Student: The target is human Toll-like receptor 5 (TLR5): YKYDAYLCFSSKDFTWVQNALLKHLDTQYSDQNRFNLCFEERDFVPGENRIANIQDAIWNSRKIVCLVSRHFLRDGWCLEAFSYAQGRCLSDLNSALIMVVVGSLSQYQLMKHQSIRGFVQKQQYLRWPEDLQDVGWFLHKLSQQI

The starting nanobody, numbered sequentially along its chain, is: EVQLVESGGGLVQPGGSLRLSCAASGFTFSDYAMGWFRQAPGQEREFVALISWSGGSTDYSDSAKGRFTISRDNAKNTVYLQMNSLKPEDTGVYFCAAVEYILDSSGTYDYWGQGTQVTVSS

Here is the predicted structure of the unmutated complex.
């Protein structure tokens, strides 16, 4: 695989993703970091079809991390990427899709979205911690799943 | 349009108390963590307190711990800062801020208020 993980998130979340995840995980942000990550704002080919870029990122990455926020759920491209990544996971013995719920989203709110409903029903997701003291522990857990 | 409007600032003697309020509009308040920051003249804006969207988690600067209490009322779209045992060093403009996800105390905030002046002097 070209990448350890593709980070799928809404562009409205980019500043948060950069500060919370990329600075701590991505090798291009620091040589002390562990993973070669892919994300749209840096790694997508300008002028290429957006769906083609998403499909290439999913197939060229060992893991797919979907950062499910309210913005993610309102973005048709993010939901399509989730559904496409699930298709790849059905052909894989180990789940390649990691779902991370971000922000104040209840299980009821998550269950409204057909694309993610299977993961929500099985509680197959991580939740970004509300307490700042737990962020380091969360990043360690996420790193173990990647 | 998002608005954060601080109130409750004023002049108070050392050892006194003030309660700051911040009324929020233009966004879903219960989806946002809220923070208080302060700025003394000639100084950079510094973190004071943070409260999570549910109110279940709080954080304080070292200078605020034990004297200040952050709270919120999601039904009224309002965040509060109760300031007790005030010192001249607490003088400055106090700003309310909002962020949809909890970041560290130095993180980027989405929205800022105009500020309210707090002056602690004899």
């Amino acid at each position: 695989y070209k990448y350890d993980a593709y980070l799928c998130f809404s562009s409205k979340d980019f500043t948060w993703v950069q500060n919370a995840l990329l600075k701590h995980l991505d090798t291009q942000y620091s040589d002390q970091n562990r993973f070669n990550l892919c994300f749209e704002e840096r790694d997508f080919v300008p002028g290429e079809n957006r769906i083609a870029n998403i499909q290439d990122a999913i197939w060229n990455s060992r893991k797919i991390v979907c950062l499910v926020s309210r913005h993610f759920l309102r973005d048709g491209w993010c939901l399509e990427a989730f559904s496409y990544a699930q298709g790849r996971c059905l052909s894989d013995l180990n789940s390649a899709l990691i779902m991370v719920v971000v922000g104040s989203l209840s299980q009821y709110q998550l269950m409204k979205h057909q694309s993610i409903r299977g993961f929500v029903q099985k509680q197959q997701y991580l939740r970004w911690p509300e307490d700042l003291q737990d962020v380091g522990w969360f990043l360690h857990k996420l790193s173990q799943q990647i | 349009e998002v608005q954060l409007v601080e109130s409750g600032g004023g002049l108070v003697q050392p050892g006194g108390s003030l309660r700051l309020s911040c009324a929020a509009s233009g966004f879903t308040f219960s989806d946002y963590a809220m923070g208080w920051f302060r700025q003394a003249p000639g100084q950079e804006r510094e973190f004071v307190a943070l409260i999570s969207w549910s109110g279940g988690s709080t954080d304080y600067s070292d200078s605020a711990k034990g004297r200040f209490t952050i709270s919120r009322d999601n039904a009224k779209n309002t965040v509060y800062l109760q300031m007790n045992s005030l010192k001249p060093e607490d003088t400055g403009v106090y700003f309310c801020a909002a962020v949809e996800y909890i970041l560290d105390s130095s993180g980027t905030y989405d929205y800022w208020g105009q500020g309210t002046q707090v002056t602690v002097s004899s």

Tutor: All structures and binding effects here are computed predictions, not measurements.

Student: The binder's L103, in CDR3, rests against target W16 and A20. If L103F were made, would binding suffer?

Tutor: No, predicted binding actually improves, so this becomes the template, the design that further swaps build on. Phenylalanine keeps both contacts and adds target N19, probably because its broader ring covers more of that helix.

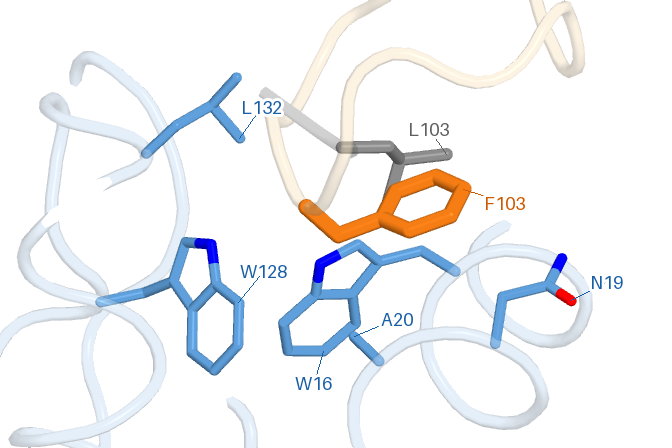
L103F beside target W16, N19, A20, W128 and L132, with the old side chain gray, the new orange and target residues blue. The close-ups each come from a single predicted structure, whose polar contacts are dashed; some don't hold up in repeat predictions, and the text doesn't count them.

Student: Binder S57, in CDR2, touches and hydrogen-bonds to target D131, while F103 meets target W16, N19 and A20. Is S57T/F103Y stronger or weaker than the template?

Tutor: Slightly stronger in the model, and both swaps carry forward. Tyrosine keeps the ring contacts and adds a hydrogen bond to target N19, which may outweigh threonine touching D131 without bonding to it.

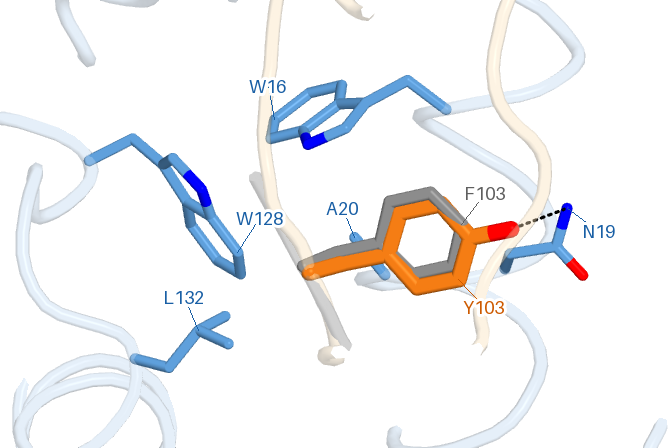
F103Y with target W16, N19, A20, W128 and L132.

Student: Binder T57 touches target D131, and S105 in CDR3 only grazes target L132. Might you tell me if T57S/S105L weakens binding?

Tutor: It is predicted to strengthen it slightly, in fact, giving a new template. Serine still touches D131, and leucine settles against L132, a hydrophobic contact that could explain the small gain.

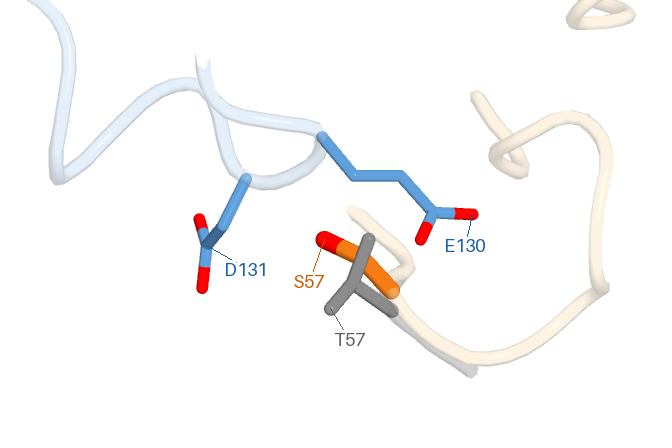
T57S with target E130 and D131.

Student: Binder W53, in CDR2, lies against target S104 and E130, and L105 against target L132. True or false: W53R/L105S changes binding very little.

Tutor: False; predicted binding deteriorates, so the template stays. Arginine forms a salt bridge with target E130 and a hydrogen bond to the backbone of target G103. But serine nearly lets go of L132, and contacts with target R70, H71 and W16 are lost elsewhere. The new charge pair apparently cannot compensate.

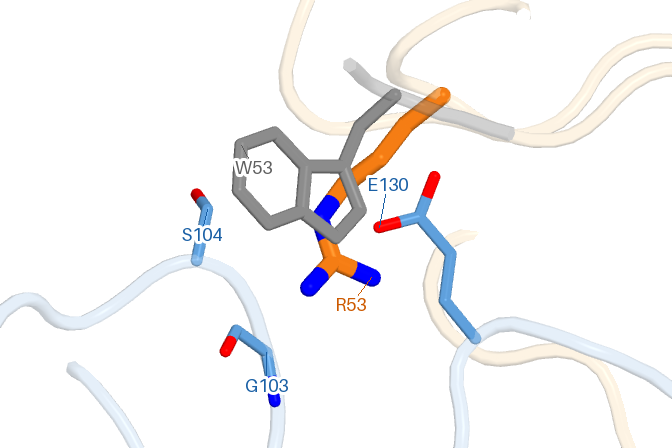
W53R with target G103, S104 and E130.

Student: Binder S30, in CDR1, brushes target S104, and binder D104, in CDR3, brushes target L132. Would binding suffer with S30L/D104F?

Tutor: Yes, it is expected to suffer badly. L30's backbone bonds to target S104 and the phenylalanine reaches target N19 and H24, yet target R70 loses its packing with binder D31 and its salt bridge with binder E100. Perhaps the bulkier residues shift the loops, though neither swap can be blamed alone.

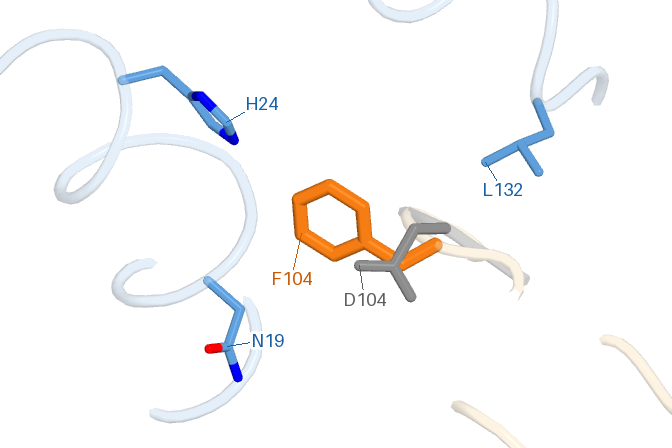
D104F with target N19, H24 and L132.

Student: Binder E100, in CDR3, pairs with target R70 and hydrogen-bonds to H71, despite sitting near the target's like-charged D13. Binder L105 touches target L132. Is E100S/L105S stronger or weaker?

Tutor: Far weaker, by prediction. S100 has no lasting target contact, and S105 hardly reaches L132. The glutamate's polar partnerships seem worth more than relief from any repulsion by D13.

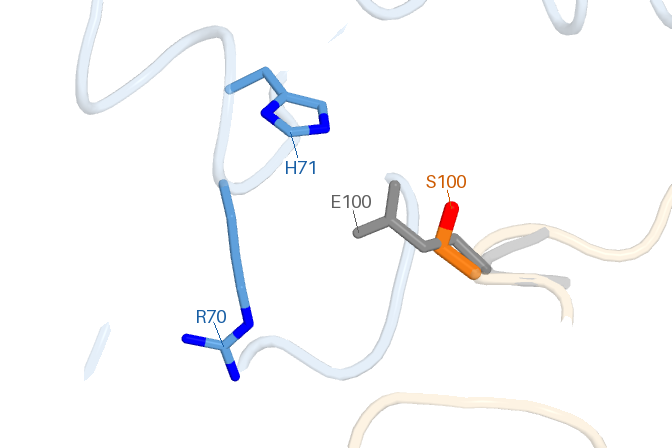
E100S with target R70 and H71.

Student: Binder A33 in CDR1 and S106 in CDR3 make no consistent target contact, while L105 leans on target L132. I wonder whether A33W/L105A/S106T makes a weaker binder.

Tutor: Not weaker, just about equivalent in the model, so the template stands. Tryptophan meets target E130 and L132, alanine largely withdraws from L132, and threonine stays unengaged. Binder E100 also loses its bonds to target R70 and H71, so gains and losses may cancel.

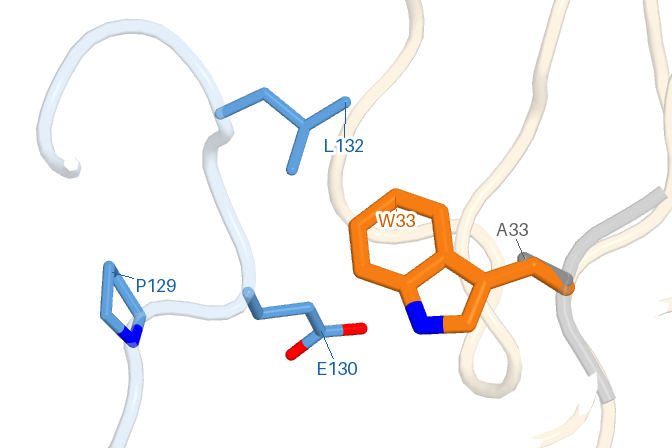
A33W with target P129, E130 and L132.

Student: Binder S57 sits against target D131, and L105 against target L132. True or false: S57R/L105S makes little difference.

Tutor: False; computed binding worsens. Arginine gains a salt bridge to D131, but the leucine contact fades and binder S54 loses its backbone hydrogen bond to target E130. A long side chain may disturb the close fit of CDR2.

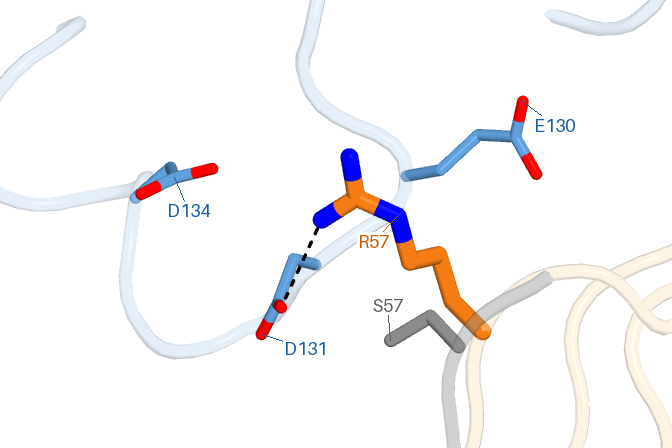
S57R with target E130, D131 and D134.

Student: Binder I102, in CDR3, bonds through its backbone to target W128 and, like L105, touches target L132. If I102T/L105S were made, would binding suffer?

Tutor: No, modelled binding improves, and this becomes the template. Threonine keeps both of isoleucine's contacts, while serine only skims L132. Binder Y101 gains packing against target D13 and S69, though binder Y103 leaves target W16. These contacts don't clearly explain the gain, but they show that a design can do well without L105.

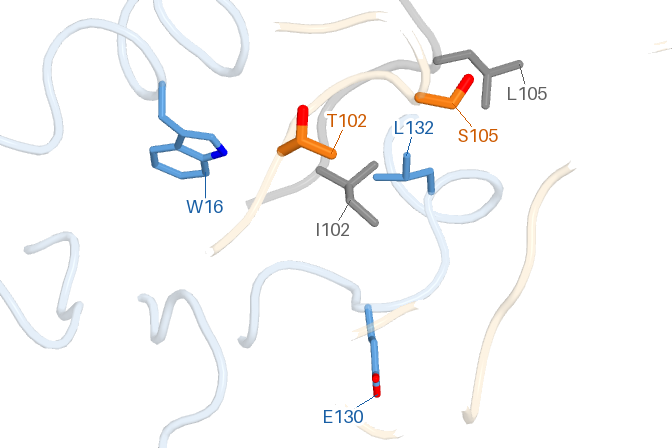
I102T/L105S with target W16, E130 and L132.

Student: Binder D31, in CDR1, forms a salt bridge with target R70 and a hydrogen bond with target S104. Binder W53 covers target G103, S104 and E130. Is D31S/W53Q stronger or weaker?

Tutor: Weaker, the prediction says. Serine offers only a backbone bond to S104, and glutamine engages only E130, which loses hydrogen bonds from binder S52 and S54. Giving up both the charge pair and the broad ring is the likely cost.

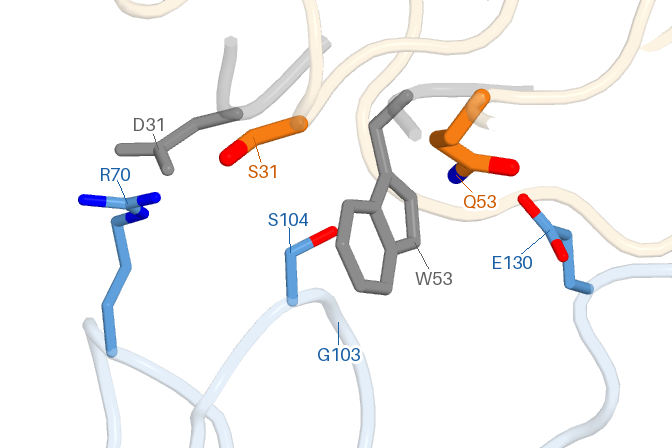
D31S/W53Q with target R70, G103, S104 and E130.

Student: Binder Y101, in CDR3, hydrogen-bonds to target D13 and nestles among target W16, S69, V102 and G103. Binder T102 contacts target W128 and L132. Could you tell me if Y101W/T102I gives a weaker binder?

Tutor: Yes, a far weaker one as modelled. Isoleucine keeps threonine's contacts, but tryptophan touches only target W16, V102 and W128, losing the D13 bond. Binder E100 also loses its bond to target H71. The site probably suits tyrosine's size and hydroxyl.

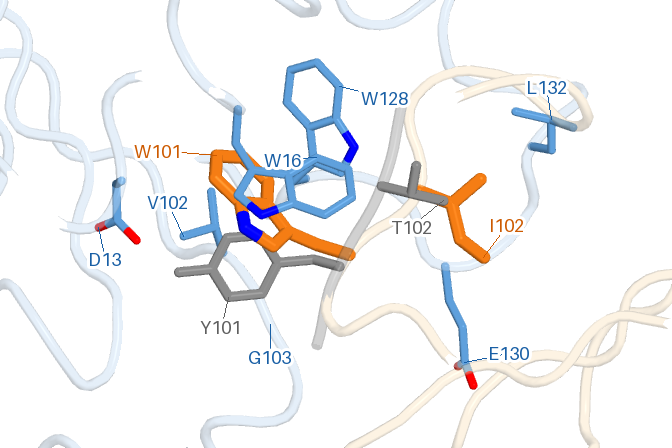
Y101W/T102I with target D13, W16, V102, G103, W128, E130 and L132.

Student: Binder L50, in CDR2, and T102 both touch target L132, and T102's backbone bonds to target W128. True or false: L50F/T102I leaves binding essentially unchanged.

Tutor: False, though narrowly; predicted binding improves slightly, and this is the new template. Both positions keep their contacts, while binder Y103 gains target W128 and H24, hydrogen-bonding to the latter. Phenylalanine may fill the space beside L132 better, though its effect isn't isolated.

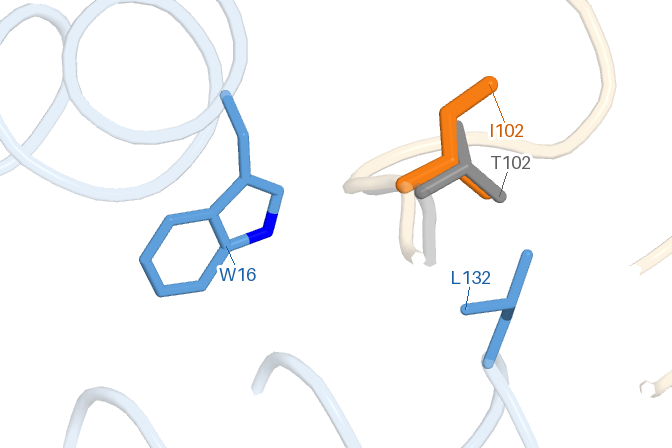
T102I with target W16 and L132.

Student: Binder F50 presses on target L132, which binder S105 just grazes. Would F50L/S105E hurt binding?

Tutor: Yes, binding is predicted to suffer. Leucine still touches L132 and glutamate finds no real partner, while binder Y103 loses target H24 and binder S54 loses its backbone bond to target E130. The smaller side chain, the unpaired charge or both could be responsible.

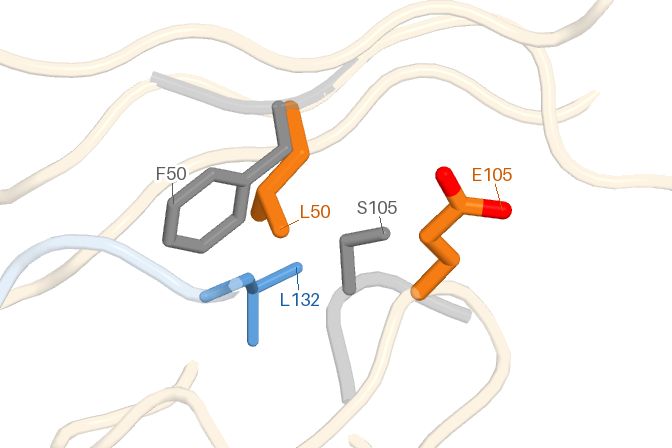
F50L/S105E with target L132.

Student: Binder A33 has no stable contact with the target. Is A33Y stronger or weaker than the template?

Tutor: Weaker in the model. Tyrosine hydrogen-bonds to the backbone of target P129 and E130, but binder I102 comes off target L132, and hydrogen bonds to target H71 and H24 disappear. The added bulk seems to displace CDR3.

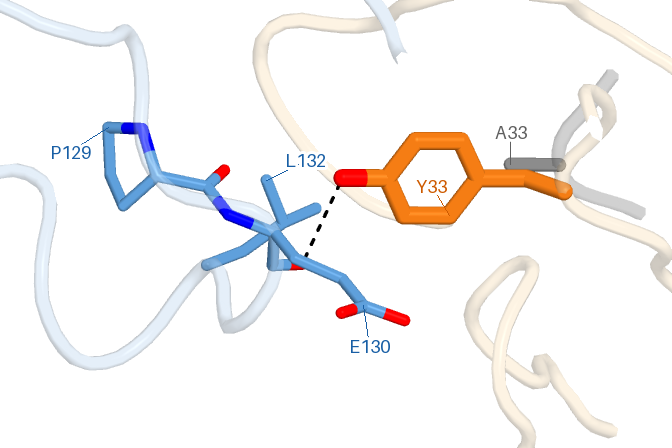
A33Y with target P129, E130 and L132.

Student: Binder F50 touches target L132, while G107, in CDR3, has no regular partner. I wonder whether F50L/G107E weakens binding.

Tutor: Yes, predicted binding is much weaker. Glutamate bonds to target N19 and forms a salt bridge with target K23, but L50 loses hold of the target, and binder Y103 no longer rests on target H24 and W128. Replacing a flexible glycine may reshape the loop, with the loss of phenylalanine possibly contributing.

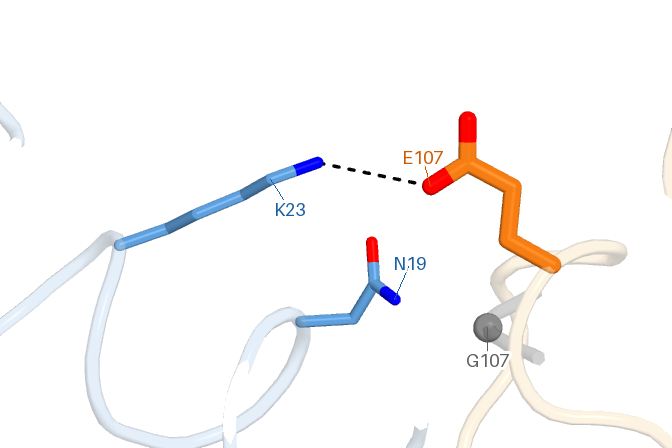
G107E with target N19 and K23, the old binder laid onto the new pose.

Student: Which design comes out best overall?

Tutor: The template from the L50F/T102I round. Its net change is L50F/L103Y, and it is predicted, with a confidently modelled interface, to bind far better than the start: EVQLVESGGGLVQPGGSLRLSCAASGFTFSDYAMGWFRQAPGQEREFVAFISWSGGSTDYSDSAKGRFTISRDNAKNTVYLQMNSLKPEDTGVYFCAAVEYIYDSSGTYDYWGQGTQVTVSS

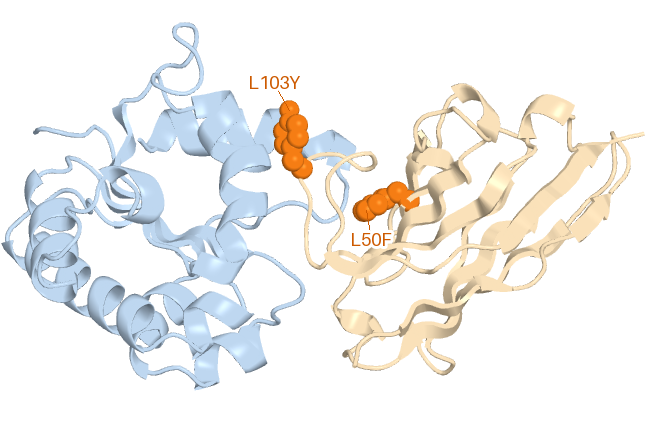
The final complex, with the target pale blue, the binder pale orange and the L50F/L103Y side chains as orange spheres.

Student: What does this target want from a binder?

Tutor: The predictions favor aromatic rings fitted to particular sites. In CDR3, that means tyrosine at 101, bonding to target D13 beside W16, and tyrosine at 103, spanning target N19, A20 and H24. Between them, isoleucine or threonine at 102 touches target L132 and bonds through its backbone to target W128. In CDR2, they favor phenylalanine at 50 against L132 and tryptophan at 53 over target G103, S104 and E130.

Around these rings, they favor small polar side chains at binder 52, 54 and 57 for target E130 and D131, and acidic ones at binder 31 and 100 for target R70 and H71.

They argue against removing those acids, enlarging binder 101 or putting tyrosine at 33. Designs with arginine at 53 or 57, glutamate at 105 or 107, or bulky hydrophobic residues at 30 and 104 also fare worse, although those swaps come paired with others. A new salt bridge or hydrogen bond seems a poor trade here when it unsettles contacts already in place.